Substitutions in a minibinder for a teleost glycine N-acyltransferase-like protein

The target is a glycine N-acyltransferase-like protein from teleost fish: MEIFKAVASEKGVPSSTLAVCHTMILEDVSKLPQVDSSGISLSSLDESHLGLVNQMWKFAKDEIAVSMIRNMITHFPSCCVLDPEGKPVSWMLMYVSCAMGMLYTLPEHRGKGYAKVVVSTMAKRLHTEGYPVYCFVEPENMVSYRLFKNLGFSEDPLYKHVFYTFNEHKIFQG

The starting design is a 64-residue minibinder: MKIERIKPKILSKSVARKQFEDLLDDVVEDDGSILLIAHGPVEEDPDSDLVDYLLEAWVLRRKQ

The two are predicted to dock like this:
Amino acid sequence: MEIFKAVASEKGVPSSTLAVCHTMILEDVSKLPQVDSSGISLSSLDESHLGLVNQMWKFAKDEIAVSMIRNMITHFPSCCVLDPEGKPVSWMLMYVSCAMGMLYTLPEHRGKGYAKVVVSTMAKRLHTEGYPVYCFVEPENMVSYRLFKNLGFSEDPLYKHVFYTFNEHKIFQG
Amino acid sequence: MKIERIKPKILSKSVARKQFEDLLDDVVEDDGSILLIAHGPVEEDPDSDLVDYLLEAWVLRRKQ
């Protein structure tokens, strides 16, 4: 994966590695543990949720991220938990590569099992629709890593996902 | 300002390198930037083109 940064370096173009993620795969969906979703309101994300999803995504800093997230919400499966006012408080999206990602739970709603419900719901849906069931996890995110492991996901040691930026421009301030 | 998604492709290492080189030259000429999401091997075999990459790119351009 170093080839893209090497190309940029040869051309004198600035680059950044935003994230290097493990690939985690659920090879057998029948091994998903039973997950209690009673009392939990589930939905798909829609465009009204774009601002919140973009605000909470760690790497969302520009209009590219907004456009990407809008595309994911509009054209691909997603799952969220709604509070009684209809606000998403925990969610997951699917990248164009078919990987599940952007798993997030608002801090005040953590510890309620919402992420487990969201991941399990997405995994079953993707499997039913004929997609492979896999996701990205940053190595430093032990909470998510353990969550996926406990749900039956296993690490693919041969492959990773890397997010890069190239020729990123700062806002002109003069 | 124009934002464009490049459709994800499964590419050999040599093709991925060449297509990225061409894309980067084009985007820099338009004062643009790239967000690249790459799925590929943890370790690259410098002598082999047998491992495929899956690339998704989002391009911002500021010129025509």

At the site, the binder's second strand pairs with the target strand running from Lys160 to Phe166. The binder's helix lies against target Phe4, Val7 and Lys11, while its first and third strands reach target Val96 and the helix bearing Ile64 and Ser67.

Every structure and outcome here is a model's prediction, not a laboratory measurement. Each step alters the parent sequence, meaning the best binder so far, and is judged against it.

Step 1 is Asp31Gln, at a loop position that only grazes target His169. Is the predicted effect on affinity positive, negative or null?

Prediction: null, so the parent sequence stays. Glutamine merely brushes target Asn167 and His169, apparently too lightly to matter.

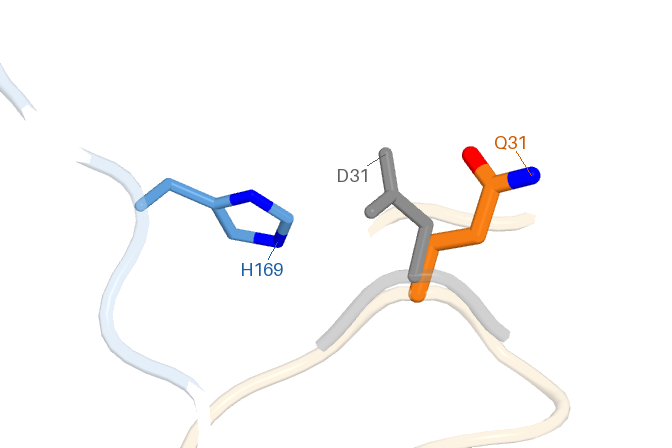
Asp31Gln beside target His169, with the old side chain gray, the new one orange and the target's residues blue. The close-ups each come from a single predicted structure, whose polar contacts are dashed; the description keeps to bonds found in a majority of the models.

Step 2, Asp31Asn, removes the same aspartate's charge while keeping its size. Is this variant a stronger binder in the model?

Prediction: no, equivalent, and it is set aside. Asparagine finds no lasting target contact, which suggests that the charge contributes little.

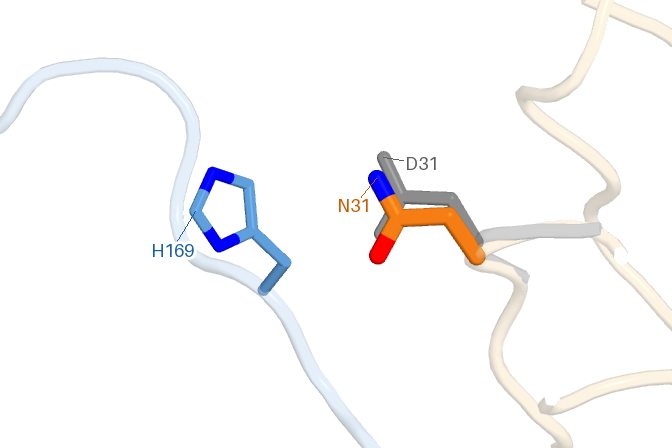
Asp31Asn beside target His169.

Step 3 is Ala16Ser/Leu24Gln/Glu56Pro. In the binder's helix, Ala16 touches target Phe4, and Leu24 target Ala8 and Val13; in its third strand, Glu56 meets target Val96. Could these substitutions boost binding?

Prediction: no, they likely reduce it greatly, and they are discarded. The model can no longer place the binder reliably. Proline may disrupt the strand, and polar side chains may suit the helix's hydrophobic partners poorly, but these effects cannot be separated.

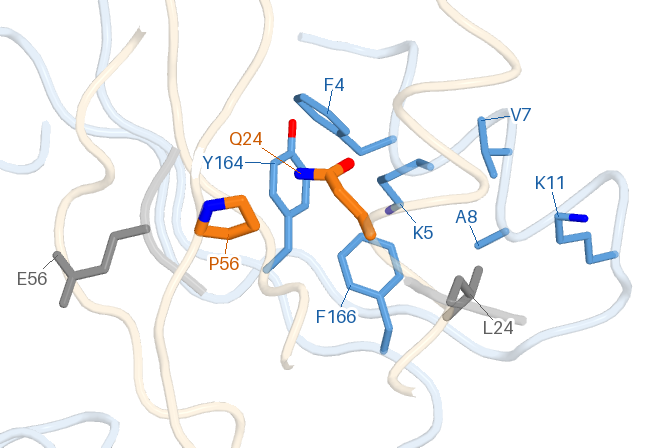
Leu24Gln and Glu56Pro laid onto the parent's pose, with target residues including Phe4, Val7, Ala8 and Lys11.

Step 4, Asp31Ala, trims the loop aspartate near target His169 to a methyl group. Should it be avoided?

Prediction: not necessarily; it is neutral, and the parent sequence stands. Alanine's backbone hydrogen-bonds to target His169. With glutamine, asparagine and alanine all tolerated, this side chain seems dispensable.

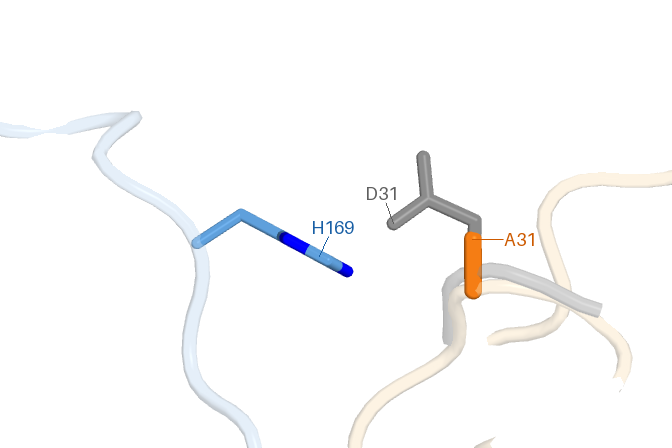
Asp31Ala beside target His169.

Step 5 is Leu24Lys/Leu36Met/Val42Met. Binder Leu24 rests on target Ala8 and Val13, second-strand Leu36 on target Phe4, Tyr164 and Phe166, and loop Val42 on target Leu158 through Lys160. Which way does modelled affinity move?

Prediction: down, so none is kept. Binder Met36 retains leucine's partners, while Met42 trades target Tyr159 for His22. Binder Lys24 leaves target Ala8 and approaches target Lys11. Repulsion between the lysines is a plausible cause, though it is not tested alone.

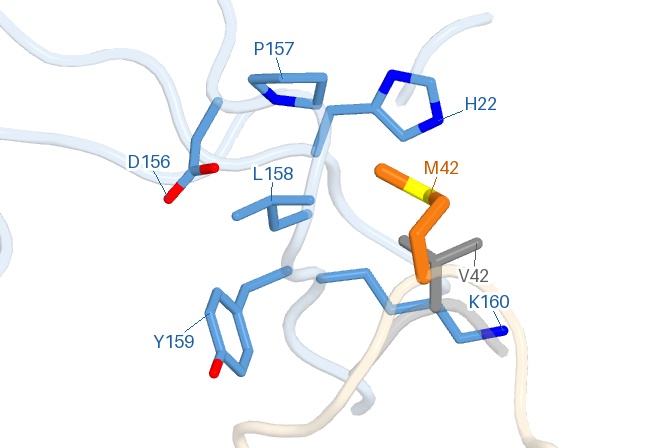
Val42Met with target His22 and Asp156 through Lys160.

Step 6 is Gln19Phe/Glu29Lys/His39Lys. The two helix residues have no stable target contact, while second-strand His39 lies against target Tyr159 and His161, hydrogen-bonding to the latter. Is this variant expected to bind more strongly?

Prediction: yes, and it becomes the parent sequence. Binder Lys39 keeps both neighbors without the hydrogen bond, and Phe19 and Lys29 remain off the interface. The contacts do not explain the gain, and no single substitution can take the credit.

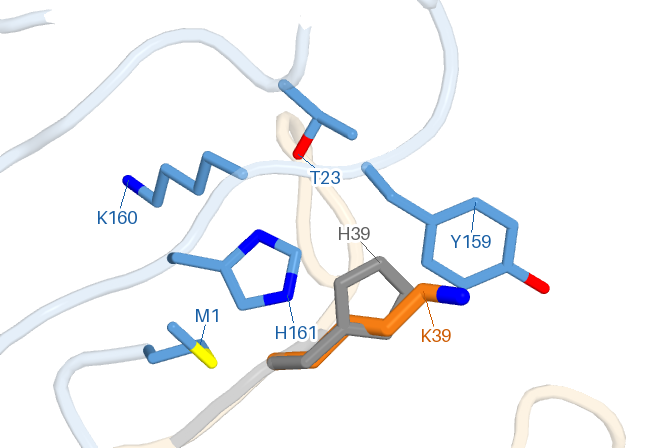
His39Lys with target Met1, Thr23 and Tyr159 through His161.

Step 7, Lys39Trp, replaces that new lysine beside target Tyr159 and His161. Could a large aromatic ring boost binding?

Prediction: no, it likely reduces binding, so lysine stays. Tryptophan touches the same residues, leaving the cause unclear; it may be too bulky for a spot that accepts histidine and lysine.

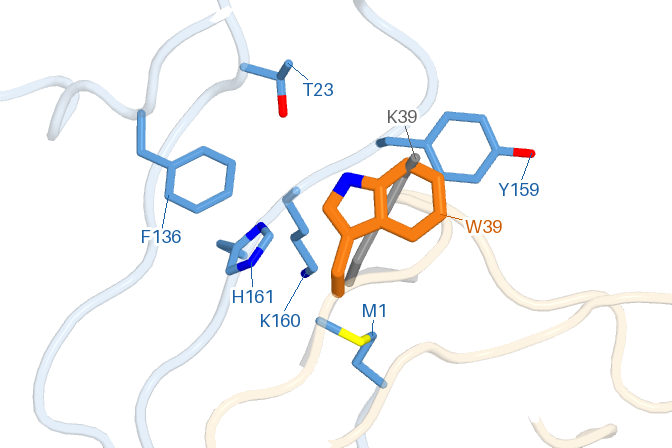
Lys39Trp with target residues including Phe136, Tyr159 and His161.

Step 8 is Phe20Leu, where the binder's helix meets target Phe4, Val7 and Phe166. Should giving up the ring be avoided?

Prediction: not necessarily; the change is neutral and is not adopted. Leucine reaches the same partners, so hydrophobic character may matter more here than aromaticity.

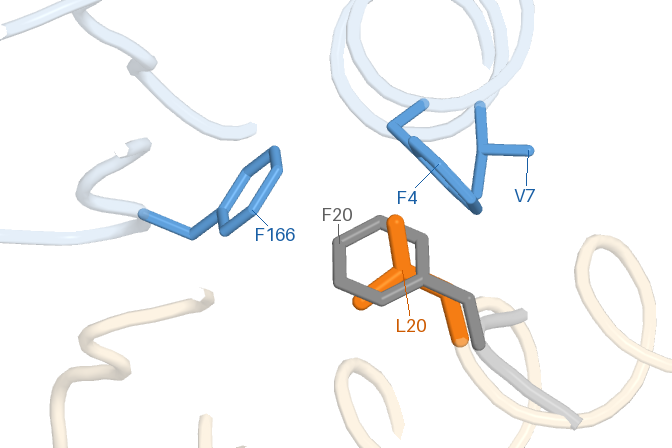
Phe20Leu among target Phe4, Val7 and Phe166.

Step 9 is Glu21Lys/Leu36Phe/Glu56Phe. In the binder's helix, Glu21 touches target Val7 and Lys11, close to the like-charged target Glu10. Binder Leu36 sits among target Phe4, Tyr164 and Phe166, and Glu56 now only skims target Met68 and Tyr95 through Ser97. Is the computed effect positive, negative or null?

Prediction: null, leaving the parent sequence unchanged. Binder Lys21 removes the like-charge pairing with target Glu10, Phe36 keeps leucine's contacts, and Phe56 settles on target Tyr95 through Ser97. Binder Ile37 loses target Tyr95, however, so gains and losses may cancel.

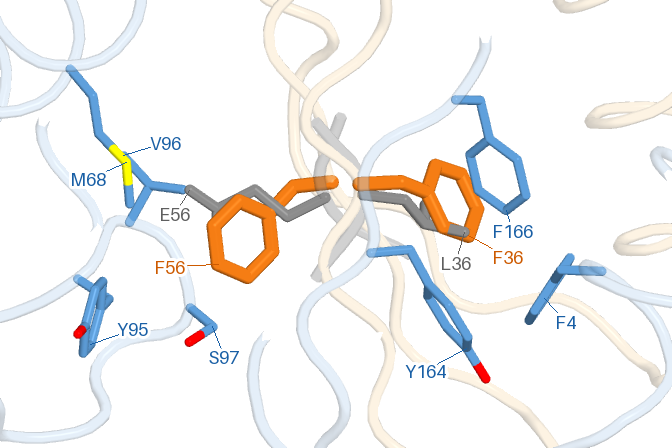
Leu36Phe and Glu56Phe with target residues including Phe4, Tyr95, Val96, Tyr164 and Phe166.

Step 10 is Glu21Ala/Ser33Ile/Arg62Asn. Binder Glu21 lies on target Val7 and Lys11, second-strand Ser33 grazes target Ile64 and Phe166 through Glu168, and loop Arg62 touches target His169. Does the model find this a stronger binder?

Prediction: no, weaker, and it is dropped. Binder Ile33 gains packing against target Ile64, Glu168 and His169, but Ala21 scarcely reaches its partners and Asn62 loses contact. Shortening those side chains may cost more than isoleucine adds.

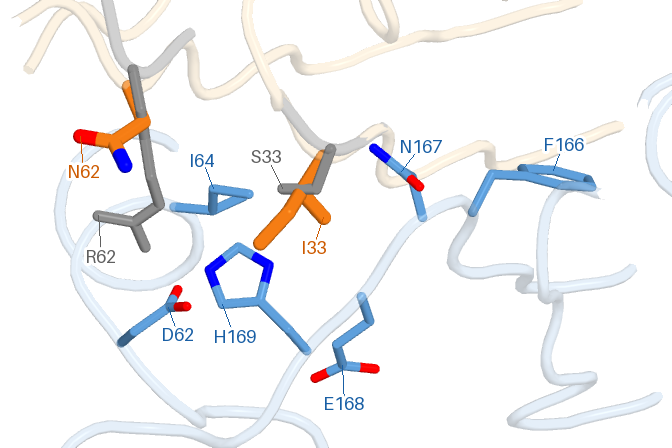
Ser33Ile and Arg62Asn with target Asp62, Ile64 and Phe166 through His169.

Step 11, Arg5Val, changes a first-strand residue that leans on target Val96. Could it boost binding?

Prediction: yes, it likely does, and it joins the parent sequence. Valine itself makes no persistent target contact, but binder Pro8 now touches target Ser97, and binder Glu56 hydrogen-bonds to that serine. Valine favors strands and may help seat the sheet.

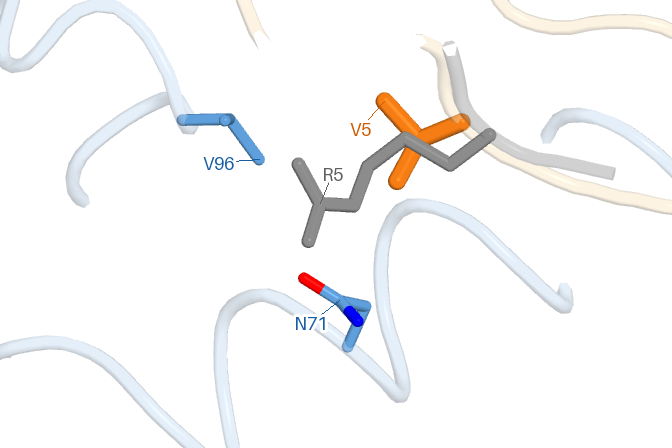
Arg5Val with target Asn71 and Val96.

Step 12 is Arg62Tyr, where the loop arginine now only brushes target His169. Is this a substitution to avoid?

Prediction: not necessarily; it is neutral, and arginine remains. Tyrosine rests against target His169, while binder Glu44 loses some contact with target Met1 and Glu2, perhaps offsetting any benefit.

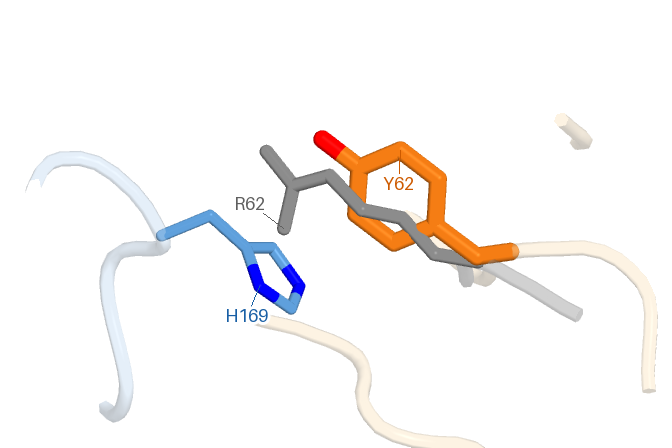
Arg62Tyr beside target His169.

Step 13, Pro8Ile, replaces the first-strand proline lying on target Val96 and Ser97. Is the effect on modelled affinity positive, negative or null?

Prediction: positive, giving a new parent sequence. Isoleucine has no steady target partner, but binder Lys7 now reaches target Val96, and binder Asp52 hydrogen-bonds to target Tyr159. The binder's helix sheds some packing on target Ile3, Phe4 and Lys11. Proline lacks a backbone amide hydrogen, so replacing it may regularize the strand and let the binder resettle.

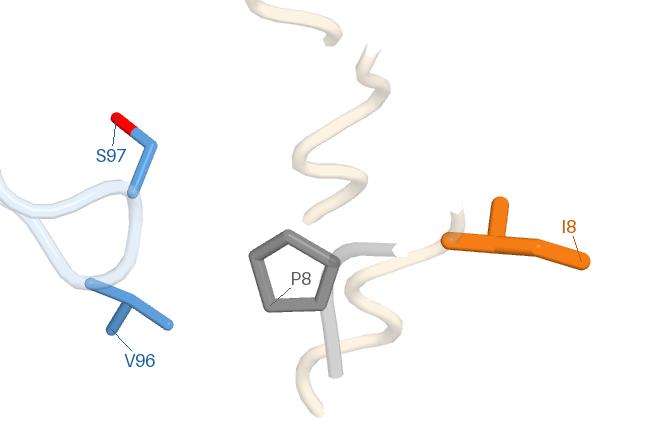
Pro8Ile with target Val96 and Ser97.

Step 14 is Glu21Pro, at the helix position touching target Val7 and Lys11 near target Glu10. Is the variant predicted to be stronger than its parent?

Prediction: no, far weaker, and it is rejected. No dependable bound arrangement emerges. Proline probably breaks the helix, since variants carrying lysine or alanine here still dock.

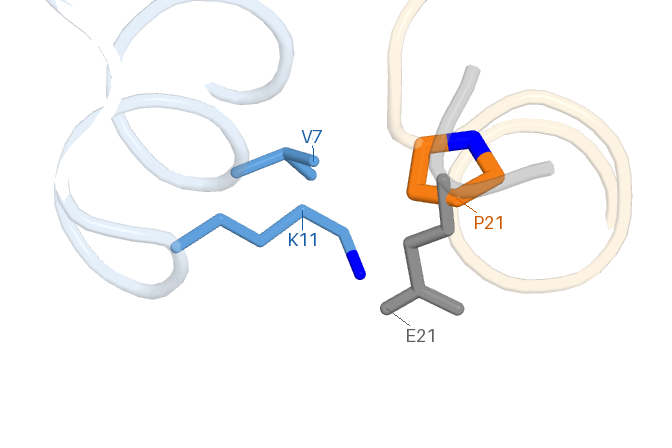
Glu21Pro laid onto the parent's pose, with target Val7 and Lys11.

Step 15 is Glu56Arg. This glutamate now rests on target Val96 and hydrogen-bonds to both the backbone and side chain of target Ser97. Could reversing its charge boost binding?

Prediction: no, binding likely falls sharply, so glutamate stays. Arginine touches target Ser97 without those bonds, and binder Ile3, Lys7 and Ile37 lose target Glu63, Val96 and Tyr95, respectively. Phenylalanine is tolerated in step 9, in combination and before those bonds appear, so the cost may reflect their loss, arginine's charge and length, or both.

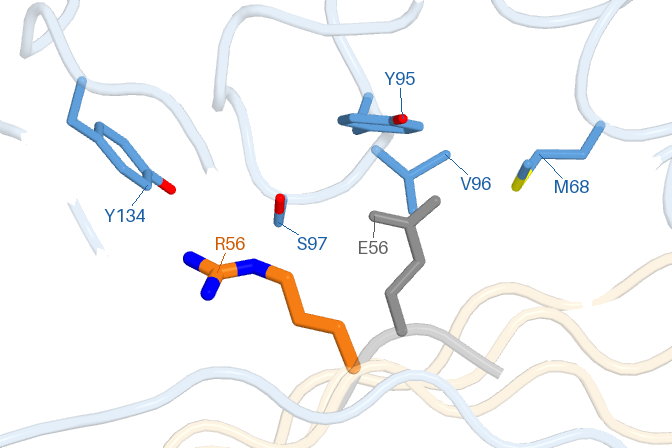
Glu56Arg with target Met68, Tyr95 through Ser97, and Tyr134.

Step 16, Asp52Pro, alters a loop residue that touches and hydrogen-bonds to target Tyr159. Should proline be avoided here?

Prediction: not necessarily; it is neutral, though not carried forward. Proline keeps the packing without the hydrogen bond. A loop presumably accommodates its ring more readily than a helix does.

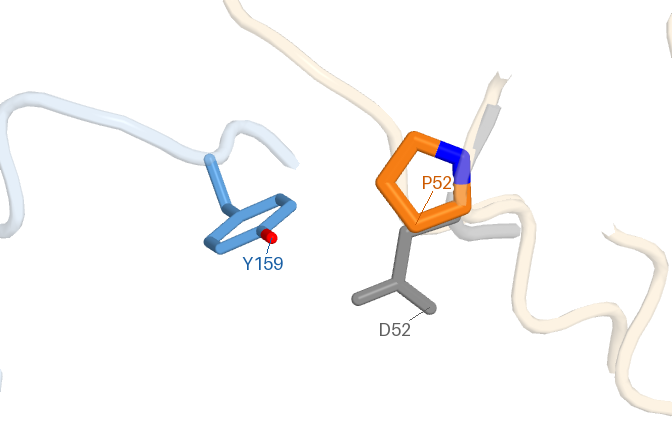
Asp52Pro beside target Tyr159.

Step 17 is Lys7Leu, where the first strand lies against target Val96 and Ser97. Does computed affinity rise, fall or hold?

Prediction: it holds, and the parent sequence is retained. Leucine covers the same residues, suggesting that lysine contributes through its hydrocarbon stem more than its charge.

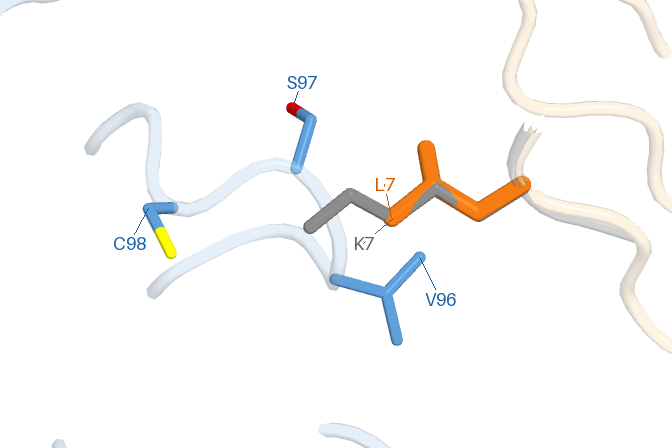
Lys7Leu with target Val96, Ser97 and Cys98.

The best design overall carries Arg5Val/Pro8Ile/Gln19Phe/Glu29Lys/His39Lys and is predicted to bind far better than the starting design: MKIEVIKIKILSKSVARKFFEDLLDDVVKDDGSILLIAKGPVEEDPDSDLVDYLLEAWVLRRKQ

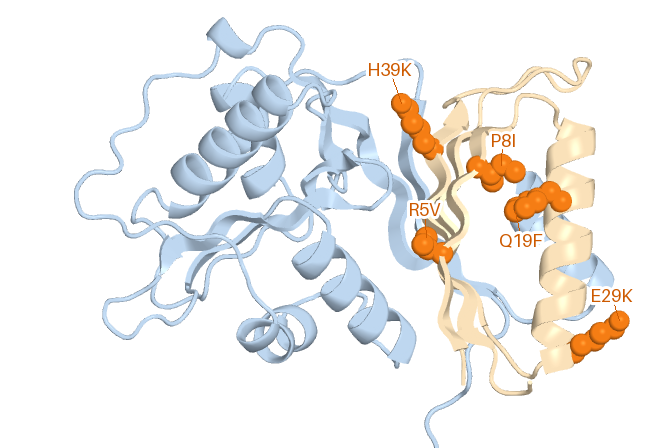
The final complex, with the target pale blue, the binder pale orange and side chains that differ from the start as orange spheres.

What, then, does this target want? The predictions favor a binder whose residues 34 to 42 pair backbone to backbone with target Leu158 through Phe166. Around that pairing they favor hydrophobic side chains: binder positions 20 and 36 against target Phe4 and Phe166, Leu24 against target Ala8 and Val13, and Leu35, Trp58 and Leu60 against target Ile64. Binder Arg17 and Asp25 add salt bridges to target Glu10 and Lys11, although these, like the contacts of Leu35, Trp58 and Leu60, go untested.

The predictions also favor binder Glu56 hydrogen-bonding to target Ser97, and strand-forming residues at binder positions 5 and 8, even without direct contact. Binder Phe19, Lys29 and Lys39 are supported only as a group, while positions 7, 31 and 52 tolerate the alternatives tried. The model disfavors proline at helix position 21, arginine at 56 and tryptophan at 39, and, less certainly, proline at 56 or a polar or charged residue at 24.